# Side-chain recognition between a minibinder and MsrA

The target is peptide methionine sulfoxide reductase MsrA: MEKRLERAMFAGGCFWCMVQPFDKQPGIESVVSGYAGGTVENPTYEQVKTGTTGHYEVVHITYVPELFPFEKLLSLYWPQIDPTDPDGQFHDRGPQYRTAIFYENEEQRALAERSREALEKSGKFKKPIVTSILPMATFYPAEEEHQQFYKKNPMAYKEDREKSGRDEFIYKHWGK

The starting design is a 63-residue minibinder: MTIDEALERLENQLVMLYIYAAAQSAIRKGSKEGKEYDKAADILLDAIKAVQEIKEERERAKQ

In silico complex, binder last:
């Protein structure tokens, strides 16, 4: 039986940190770190890091919506990010670290829009929700050394994540 | 666990349930199940606001 697949991309700051929430979930077939949303073709990590390419750091997710629906992807995504930060994420500053949801179809767009509206209405955050909802853009996979970074370089990952301020933010606003 | 920590955890869970219920209502619009999710979302939002009000009252009392 052939599985029906969908794709989505999420920008939540440093893409090393954004893999683990989605990785190894039943129904998520792949999670790949990379770049999207800018105009520079085949960008390198060093180019994107300058903040001048227009690209976001993203994770590209291929999933089986019948096993893991898009709204569950959203439920994993929102608690990982500061959705009120227009200029970066935590101590990672720059436009490549802005938050965004890239949709490939109208259902995904509507669900993303509805979830952002619900978060705004909840009053959880006192500043406006600024996470962009954008149509799917060309995805450029990041260099192999960046893929599954938390597995390949666990100590460097731990140090970088601790310095970023992400875990402190998540604990402050969501607990855990 | 302190009362303030408990209220924070409660708000967090309610917000996530609310977002989920709102999404489920949207994909099931017009059905009986969708209407049930609409009602659940309304109840969850009311609960969120009540918890937030209690948190605000406790903050004022600390001054």
């Amino acid at each position: 039986m052939e599985k029906r697949l969908e794709r989505a991309m999420f920008a939540g700051g440093c893409f090393w940190c954004m893999v683990q929430p989605f990785d190894k979930q039943p129904g998520i077939e792949s999670v790949v770190s990379g770049y999207a949303g800018g105009t520079v073709e085949n960008p390198t990590y060093e180019q994107v890091k300058t903040g001048t390419t227009g690209h976001y750091e993203v994770v590209h997710i291929t999933y089986v919506p019948e096993l893991f629906p898009f709204e569950k992807l959203l439920s994993l995504y929102w608690p990982q990010i500061d959705p009120t930060d227009p200029d970066g994420q935590f101590h990672d500053r720059g436009p490549q670290y802005r938050t965004a949801i890239f949709y490939e179809n109208e259902e995904q767009r509507a669900l993303a829009e509805r979830s952002r509206e619900a978060l705004e209405k909840s009053g959880k955050f006192k500043k406006p929700i600024v996470t962009s909802i954008l149509p799917m853009a060309t995805f450029y996979p990041a260099e192999e050394e960046h893929q599954q970074f938390y597995k390949k370089n666990p100590m460097a990952y731990k140090e970088d994540r601790e310095k970023s301020g992400r875990d402190e933010f998540i604990y402050k606003h969501w607990g855990k | 666990m302190t009362i303030d920590e408990a209220l924070e955890r409660l708000e967090n869970q309610l917000v996530m349930l609310y977002i989920y219920a709102a999404a489920q209502s949207a994909i099931r619009k017009g059905s009986k199940e969708g209407k049930e999710y609409d009602k659940a979302a309304d109840i969850l939002l009311d609960a969120i606001k009540a918890v937030q009000e209690i948190k605000e009252e406790r903050e004022r009392a600390k001054q």

The site is largely helical, running from target E71, S75 and P79 across L111 to S122, with W174 and the loop residue K124 alongside. Binder helix 1 supplies most of the starting contacts, while helix 2 meets target K121 and S122. All structures and outcomes here are computed, so each binding effect is a prediction rather than a measurement.

Every mutant makes one replacement in the binder, starting from the best design so far.

## 1. E11D

Binder E11, in helix 1, only grazes target K124. With E11D in place, the binder is predicted to fall far short of the starting design. D11 holds no steady contact. The longer glutamate may bring its charge nearer the lysine, although so faint a contact hardly explains so large a loss. E11 stays.

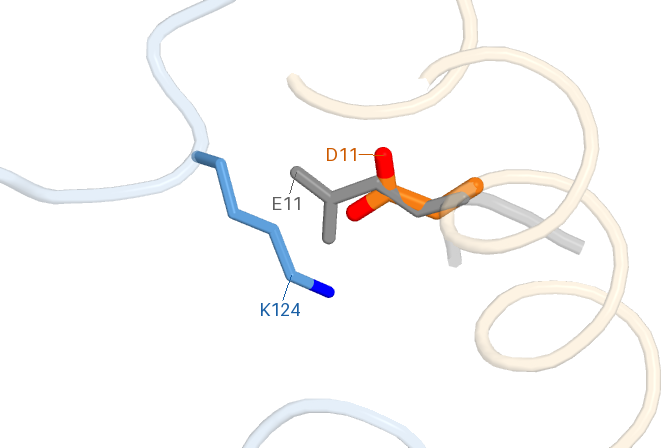
E11D beside target K124, with the old side chain gray, the new one orange and target residues blue. Only one of the repeated predictions is pictured each time, with dashes for its possible hydrogen bonds; some don't hold up in repeat predictions, and the text doesn't count them.

## 2. A23W

Binder A23, in helix 1, lies just within reach of target L111 and R114. A23W greatly weakens predicted binding. The mutant cannot be placed reliably on the target, perhaps because an indole ring needs far more room than a methyl group. A23 is kept.

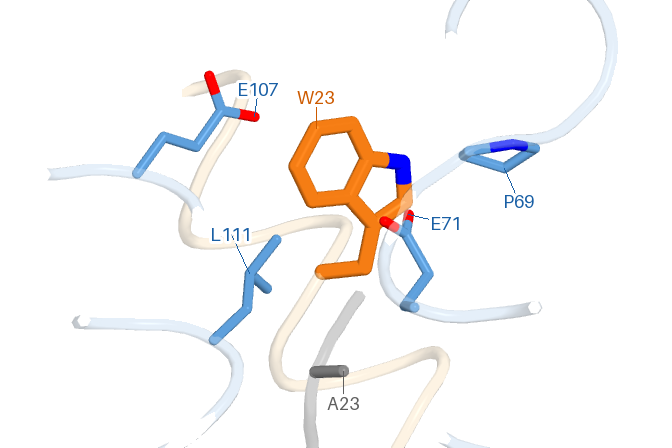
A23W superimposed on the earlier pose, near target E71, E107 and L111.

## 3. E8D

Binder E8, in helix 1, forms a salt bridge with target K124. In the predicted ranking, E8D outperforms the starting design and is carried forward. The shorter aspartate keeps the negative charge but has no lasting target contact, so the contacts leave this gain unexplained.

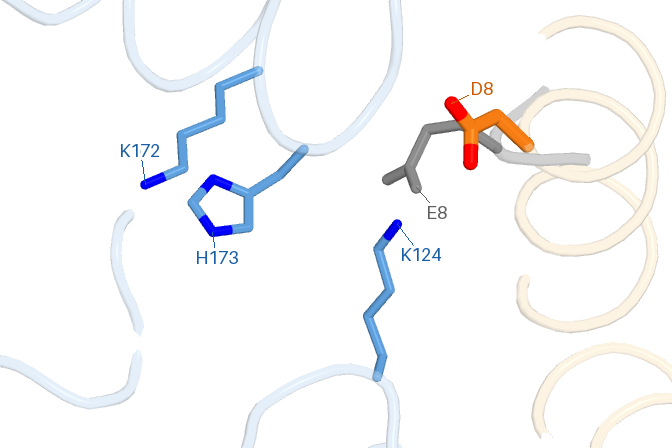
E8D with target K124, K172 and H173.

## 4. Y18Q

Binder Y18, in helix 1, rests against target A118 and S122. The Y18Q mutant is predicted to be a far weaker binder than the best design so far. The binder shifts, leaving Q18 brushing target E71 and S75. Binder M16, I19 and Y20 lose target P79, L119 and E71, respectively. A polar amide probably substitutes poorly for the ring's nonpolar surface. Y18 stays.

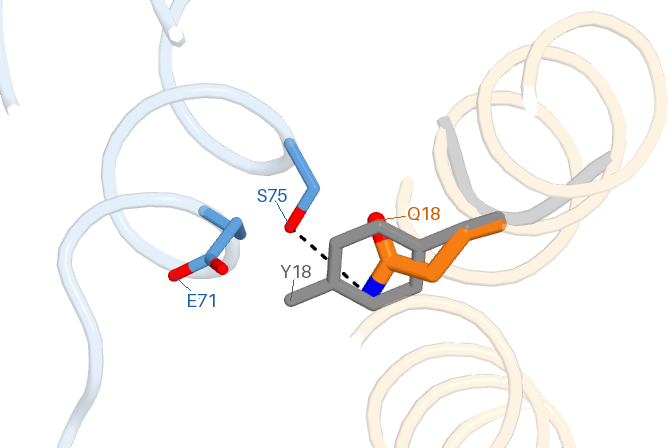
Y18Q near target E71 and S75, with the earlier binder superimposed on the mutant's pose.

## 5. Y18W

Y18W enlarges the same ring, which lies against target A118 and S122. Relative to the best design so far, it sharply lowers predicted affinity and is dropped. The binder adopts a different pose, with W18 against target E71 and S75. The indole may be too bulky for the original arrangement.

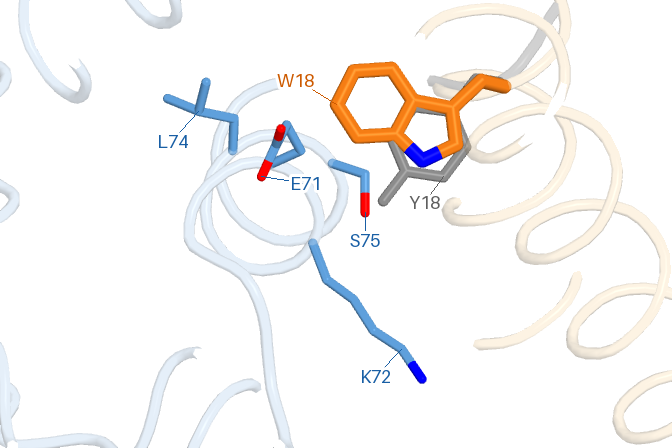
Y18W near target E71, K72, L74 and S75, with the earlier binder superimposed on the mutant's pose.

## 6. I19W

Binder I19, in helix 1, nestles among target S115, A118 and L119. For I19W, the computed result is a loss of binding relative to the best design so far. W19 retains target S115 and L119 and reaches W78 and W174, but the pose shifts. Binder V15, M16 and Y20 lose target S122, S75 and E71, respectively, suggesting that the ring fits at its neighbors' expense. I19 remains.

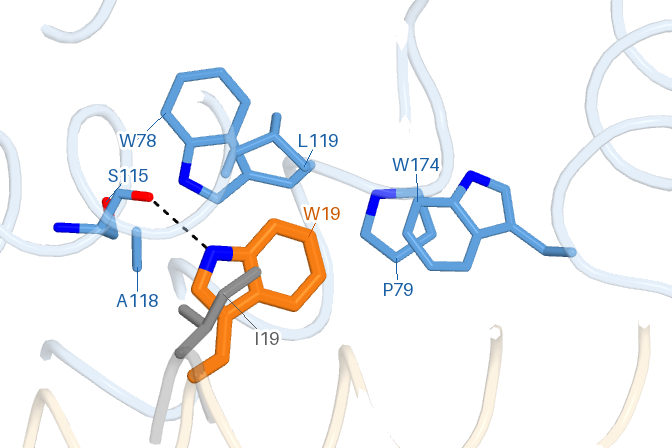
I19W among target W78, S115, L119 and W174.

## 7. N12I

Binder N12, in helix 1, lies against target W174 and hydrogen-bonds to its backbone and to K124. With N12I in place, predicted binding roughly matches the best design so far. I12 keeps the W174 packing but loses the hydrogen bonds. Elsewhere, binder E56 gains a salt bridge to target K126, while binder Y20 leaves target E71. These changes may offset one another. N12 is retained.

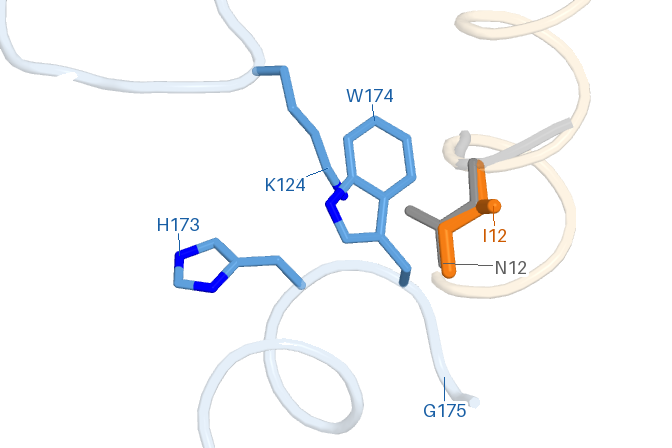
N12I beside target K124, H173 and W174.

## 8. M16I

Binder M16, in helix 1, spans target S75, P79 and W174. M16I weakens predicted binding and is set aside. I16 still meets P79 and W174 but not S75, plausibly because the branched isoleucine lacks methionine's flexible reach.

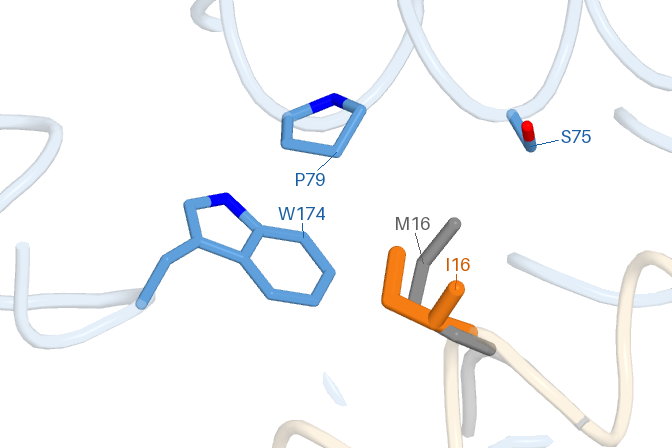
M16I with target S75, P79 and W174.

## 9. K49H

Binder K49, in helix 2, hydrogen-bonds to the backbone of target K121. In predicted binding, K49H stands about level with the best design so far. H49 bonds to the same backbone, suggesting that either side chain can serve as donor. K49 stays.

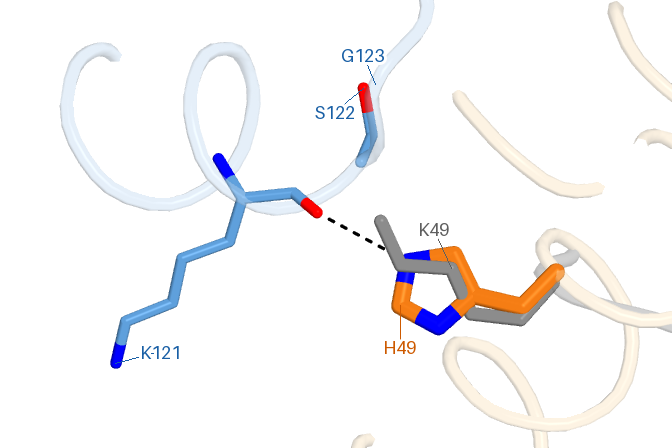
K49H beside target K121, S122 and G123.

## 10. V15F

Binder V15, in helix 1, sits against target S122 and W174. The V15F mutant is expected to bind more weakly than the best design so far. The binder docks differently, placing F15 against target E71 and S115. The space that accommodates valine is probably too tight for a phenyl ring. V15 is kept.

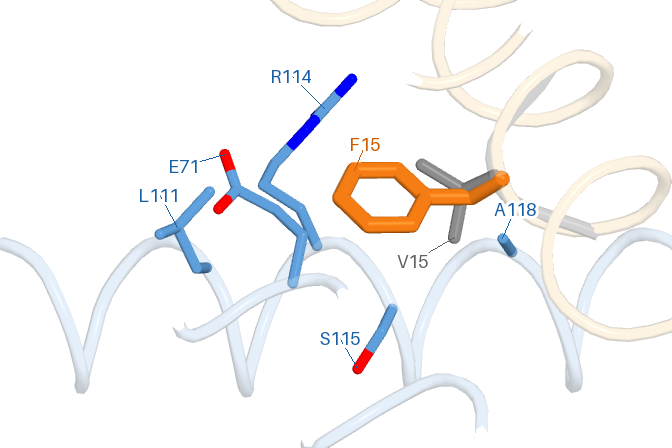
V15F near target E71 and S115, with the earlier binder superimposed on the mutant's pose.

## 11. Y18E

Y18E puts a carboxylate where the binder's tyrosine meets target A118 and S122. Against the best design so far, it lowers computed affinity steeply and is discarded. No dependable pose emerges. A likely cause is the cost of stripping water from a charge beside a small, uncharged patch.

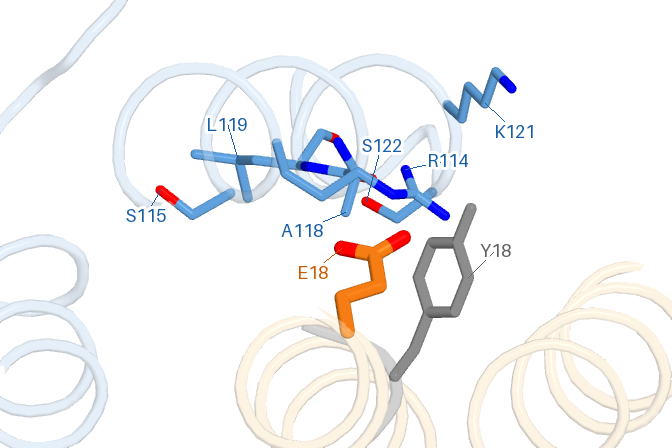
Y18E superimposed on the earlier pose, near target A118, K121 and S122.

## 12. Q24Y

Binder Q24, in helix 1, hydrogen-bonds to target E71. For Q24Y, the predicted result is a large loss of binding relative to the best design so far. The mutant's placement is uncertain, so its contacts cannot be read. The rigid ring may be unable to position a donor as glutamine does. Q24 remains.

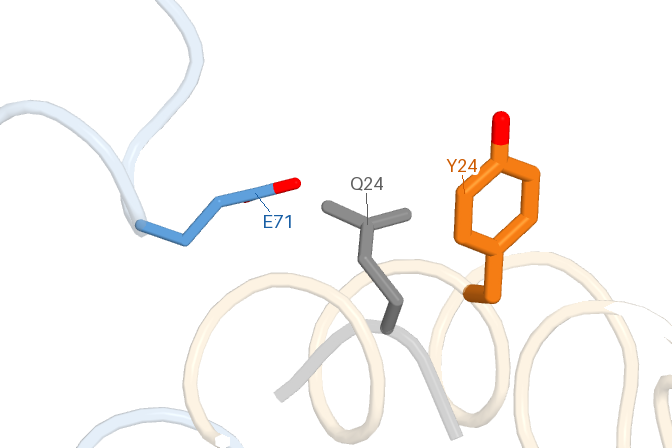
Q24Y superimposed on the earlier pose, beside target E71.

## 13. R9T

Binder R9, in helix 1, has no persistent contact with the target. With R9T in place, the binder is predicted to perform about as well as the best design so far. T9 also finds no partner, consistent with a position outside the interface. R9 stays.

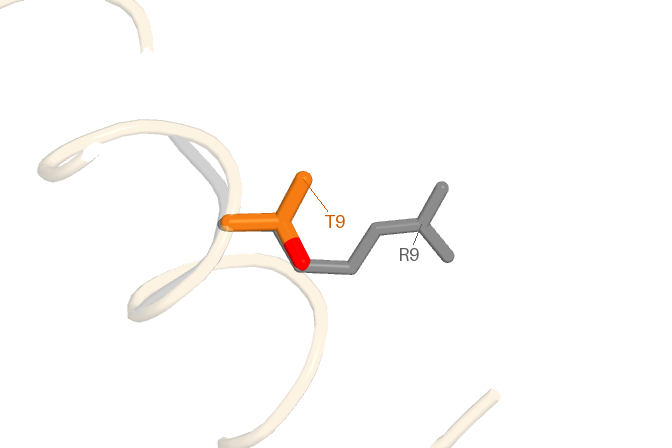
R9T, with no target residue close enough to be drawn.

## 14. Y18V

Y18V exchanges the binder's ring at target A118 and S122 for a small, branched hydrocarbon. It improves predicted binding and is carried forward alongside E8D.

V18 only skims A118, and the new contacts arise elsewhere. Binder A23 meets target E71, binder D38 forms a salt bridge with target R114, and binder L45 settles against target K121. Binder Y20 loses E71, and binder K49 loses its backbone hydrogen bond to K121. A compact nonpolar residue may let both helices seat more favorably, without the bulk of tryptophan or the polarity of glutamine and glutamate.

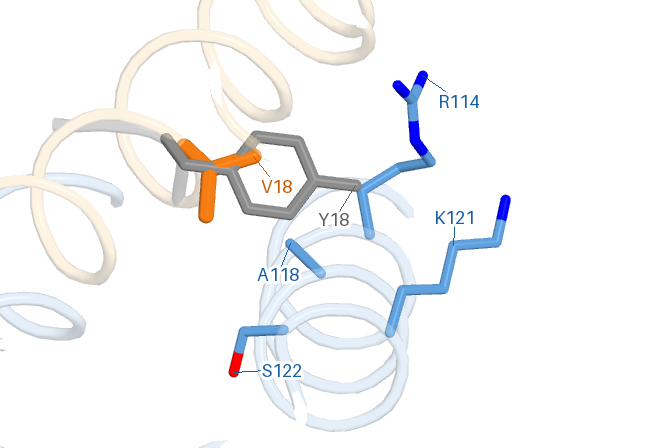
Y18V with target R114, A118, K121 and S122.

## 15. A26K

Binder A26, in helix 1, touches target R114. In the predicted ranking, A26K falls far below the best design so far and is dropped. K26 lies against target A110 and L111 instead. The backbone of binder A22 gains a hydrogen bond to R114, while binder L45 loses target S122. Repulsion between lysine and arginine is a plausible cause.

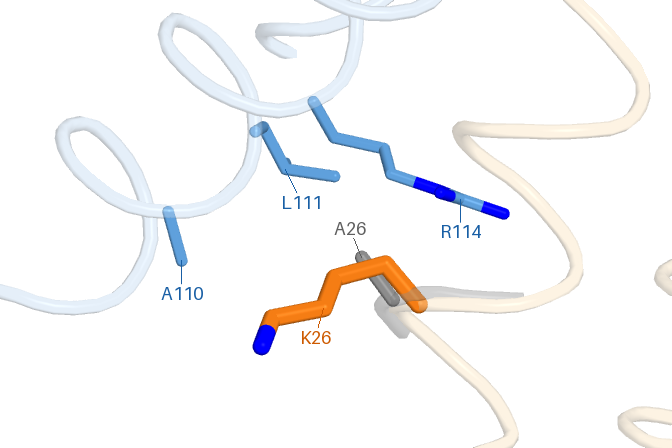
A26K beside target A110, L111 and R114.

## 16. A26E

A26E places an acid at the same binder position, where alanine touches target R114. This mutant is predicted to be a stronger binder than the best design so far, and the replacement is kept. E26 lies along target A110, L111 and R114 and forms a salt bridge with the arginine. Since lysine also reaches A110 and L111, the sign of the charge probably matters more than the added length.

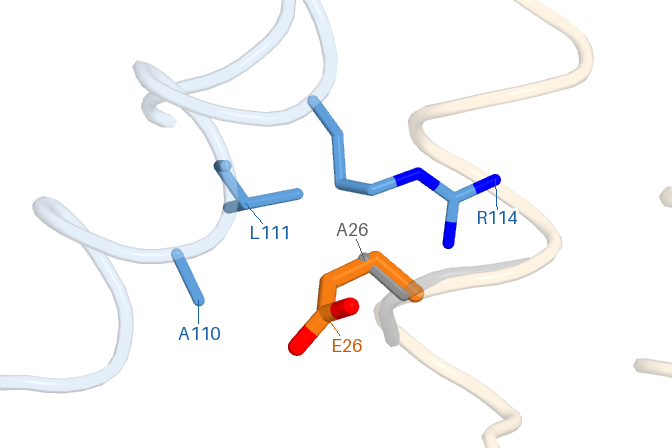
A26E beside target A110, L111 and R114.

## 17. I19M

Binder I19 now contacts target S115 and L119. I19M leaves predicted affinity near that of the best design so far and is not adopted. M19 keeps L119 and trades S115 for target W78, while binder I27 loses target E71. Flexible methionine seems to fit this hydrophobic spot more readily than bulky tryptophan.

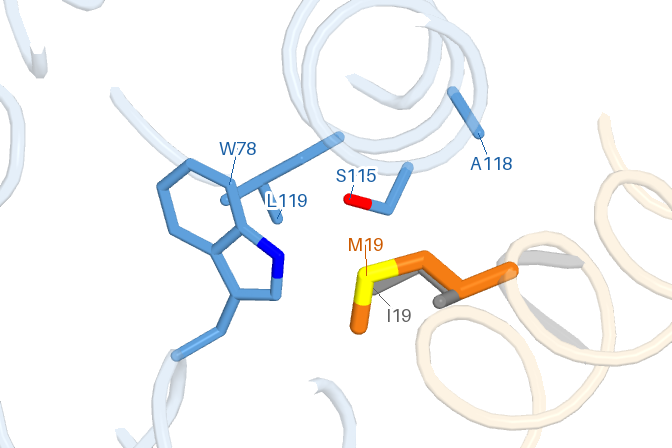
I19M among target W78, S115, A118 and L119.

## What MsrA wants from a binder

The best design overall, E8D/Y18V/A26E, has a confidently modelled interface and is predicted to bind far better than the start.

Its sequence is: MTIDEALDRLENQLVMLVIYAAAQSEIRKGSKEGKEYDKAADILLDAIKAVQEIKEERERAKQ

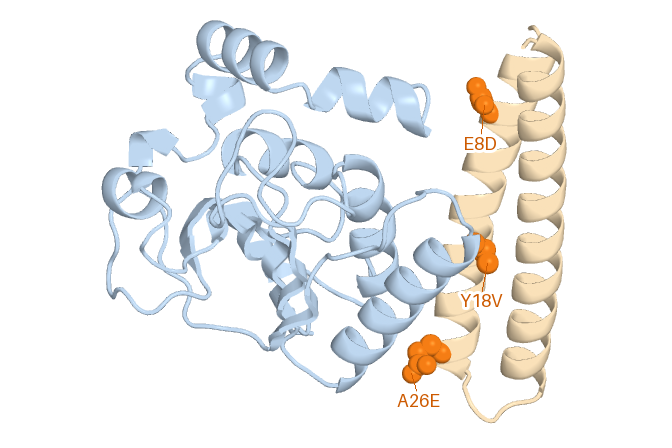
The whole final complex, with the target pale blue, the binder pale orange and the E8D/Y18V/A26E side chains as orange spheres.

The predictions favor a nonpolar face of moderate bulk on binder helix 1. This means valine at 15 against target S122, K124 and W174, methionine at 16 reaching target S75, P79 and W174, and isoleucine or methionine at 19 against target L119. Small residues do best among those tried nearby, with valine at 18 and alanine at 23.

Around this core, the predictions favor complementary charge. Binder E26 and D38 pair with target R114, and binder E56 with target K126. Helix 2 also lays L45 and I48 against target S122, while its Q52 hydrogen-bonds to the backbone of target S122 and G123. Binder N12 hydrogen-bonds to target K124 and the backbone of H173 and W174, though isoleucine does about as well there. Binder D8, E11 and Q24 are preferred to the alternatives tried, despite having no steady contact in the final model.

The replacements to avoid, on these predictions, are large aromatics at binder positions 15, 19, 23 and 24, isoleucine at 16, tryptophan, glutamine or glutamate at 18, and a positive charge at 26, facing target R114.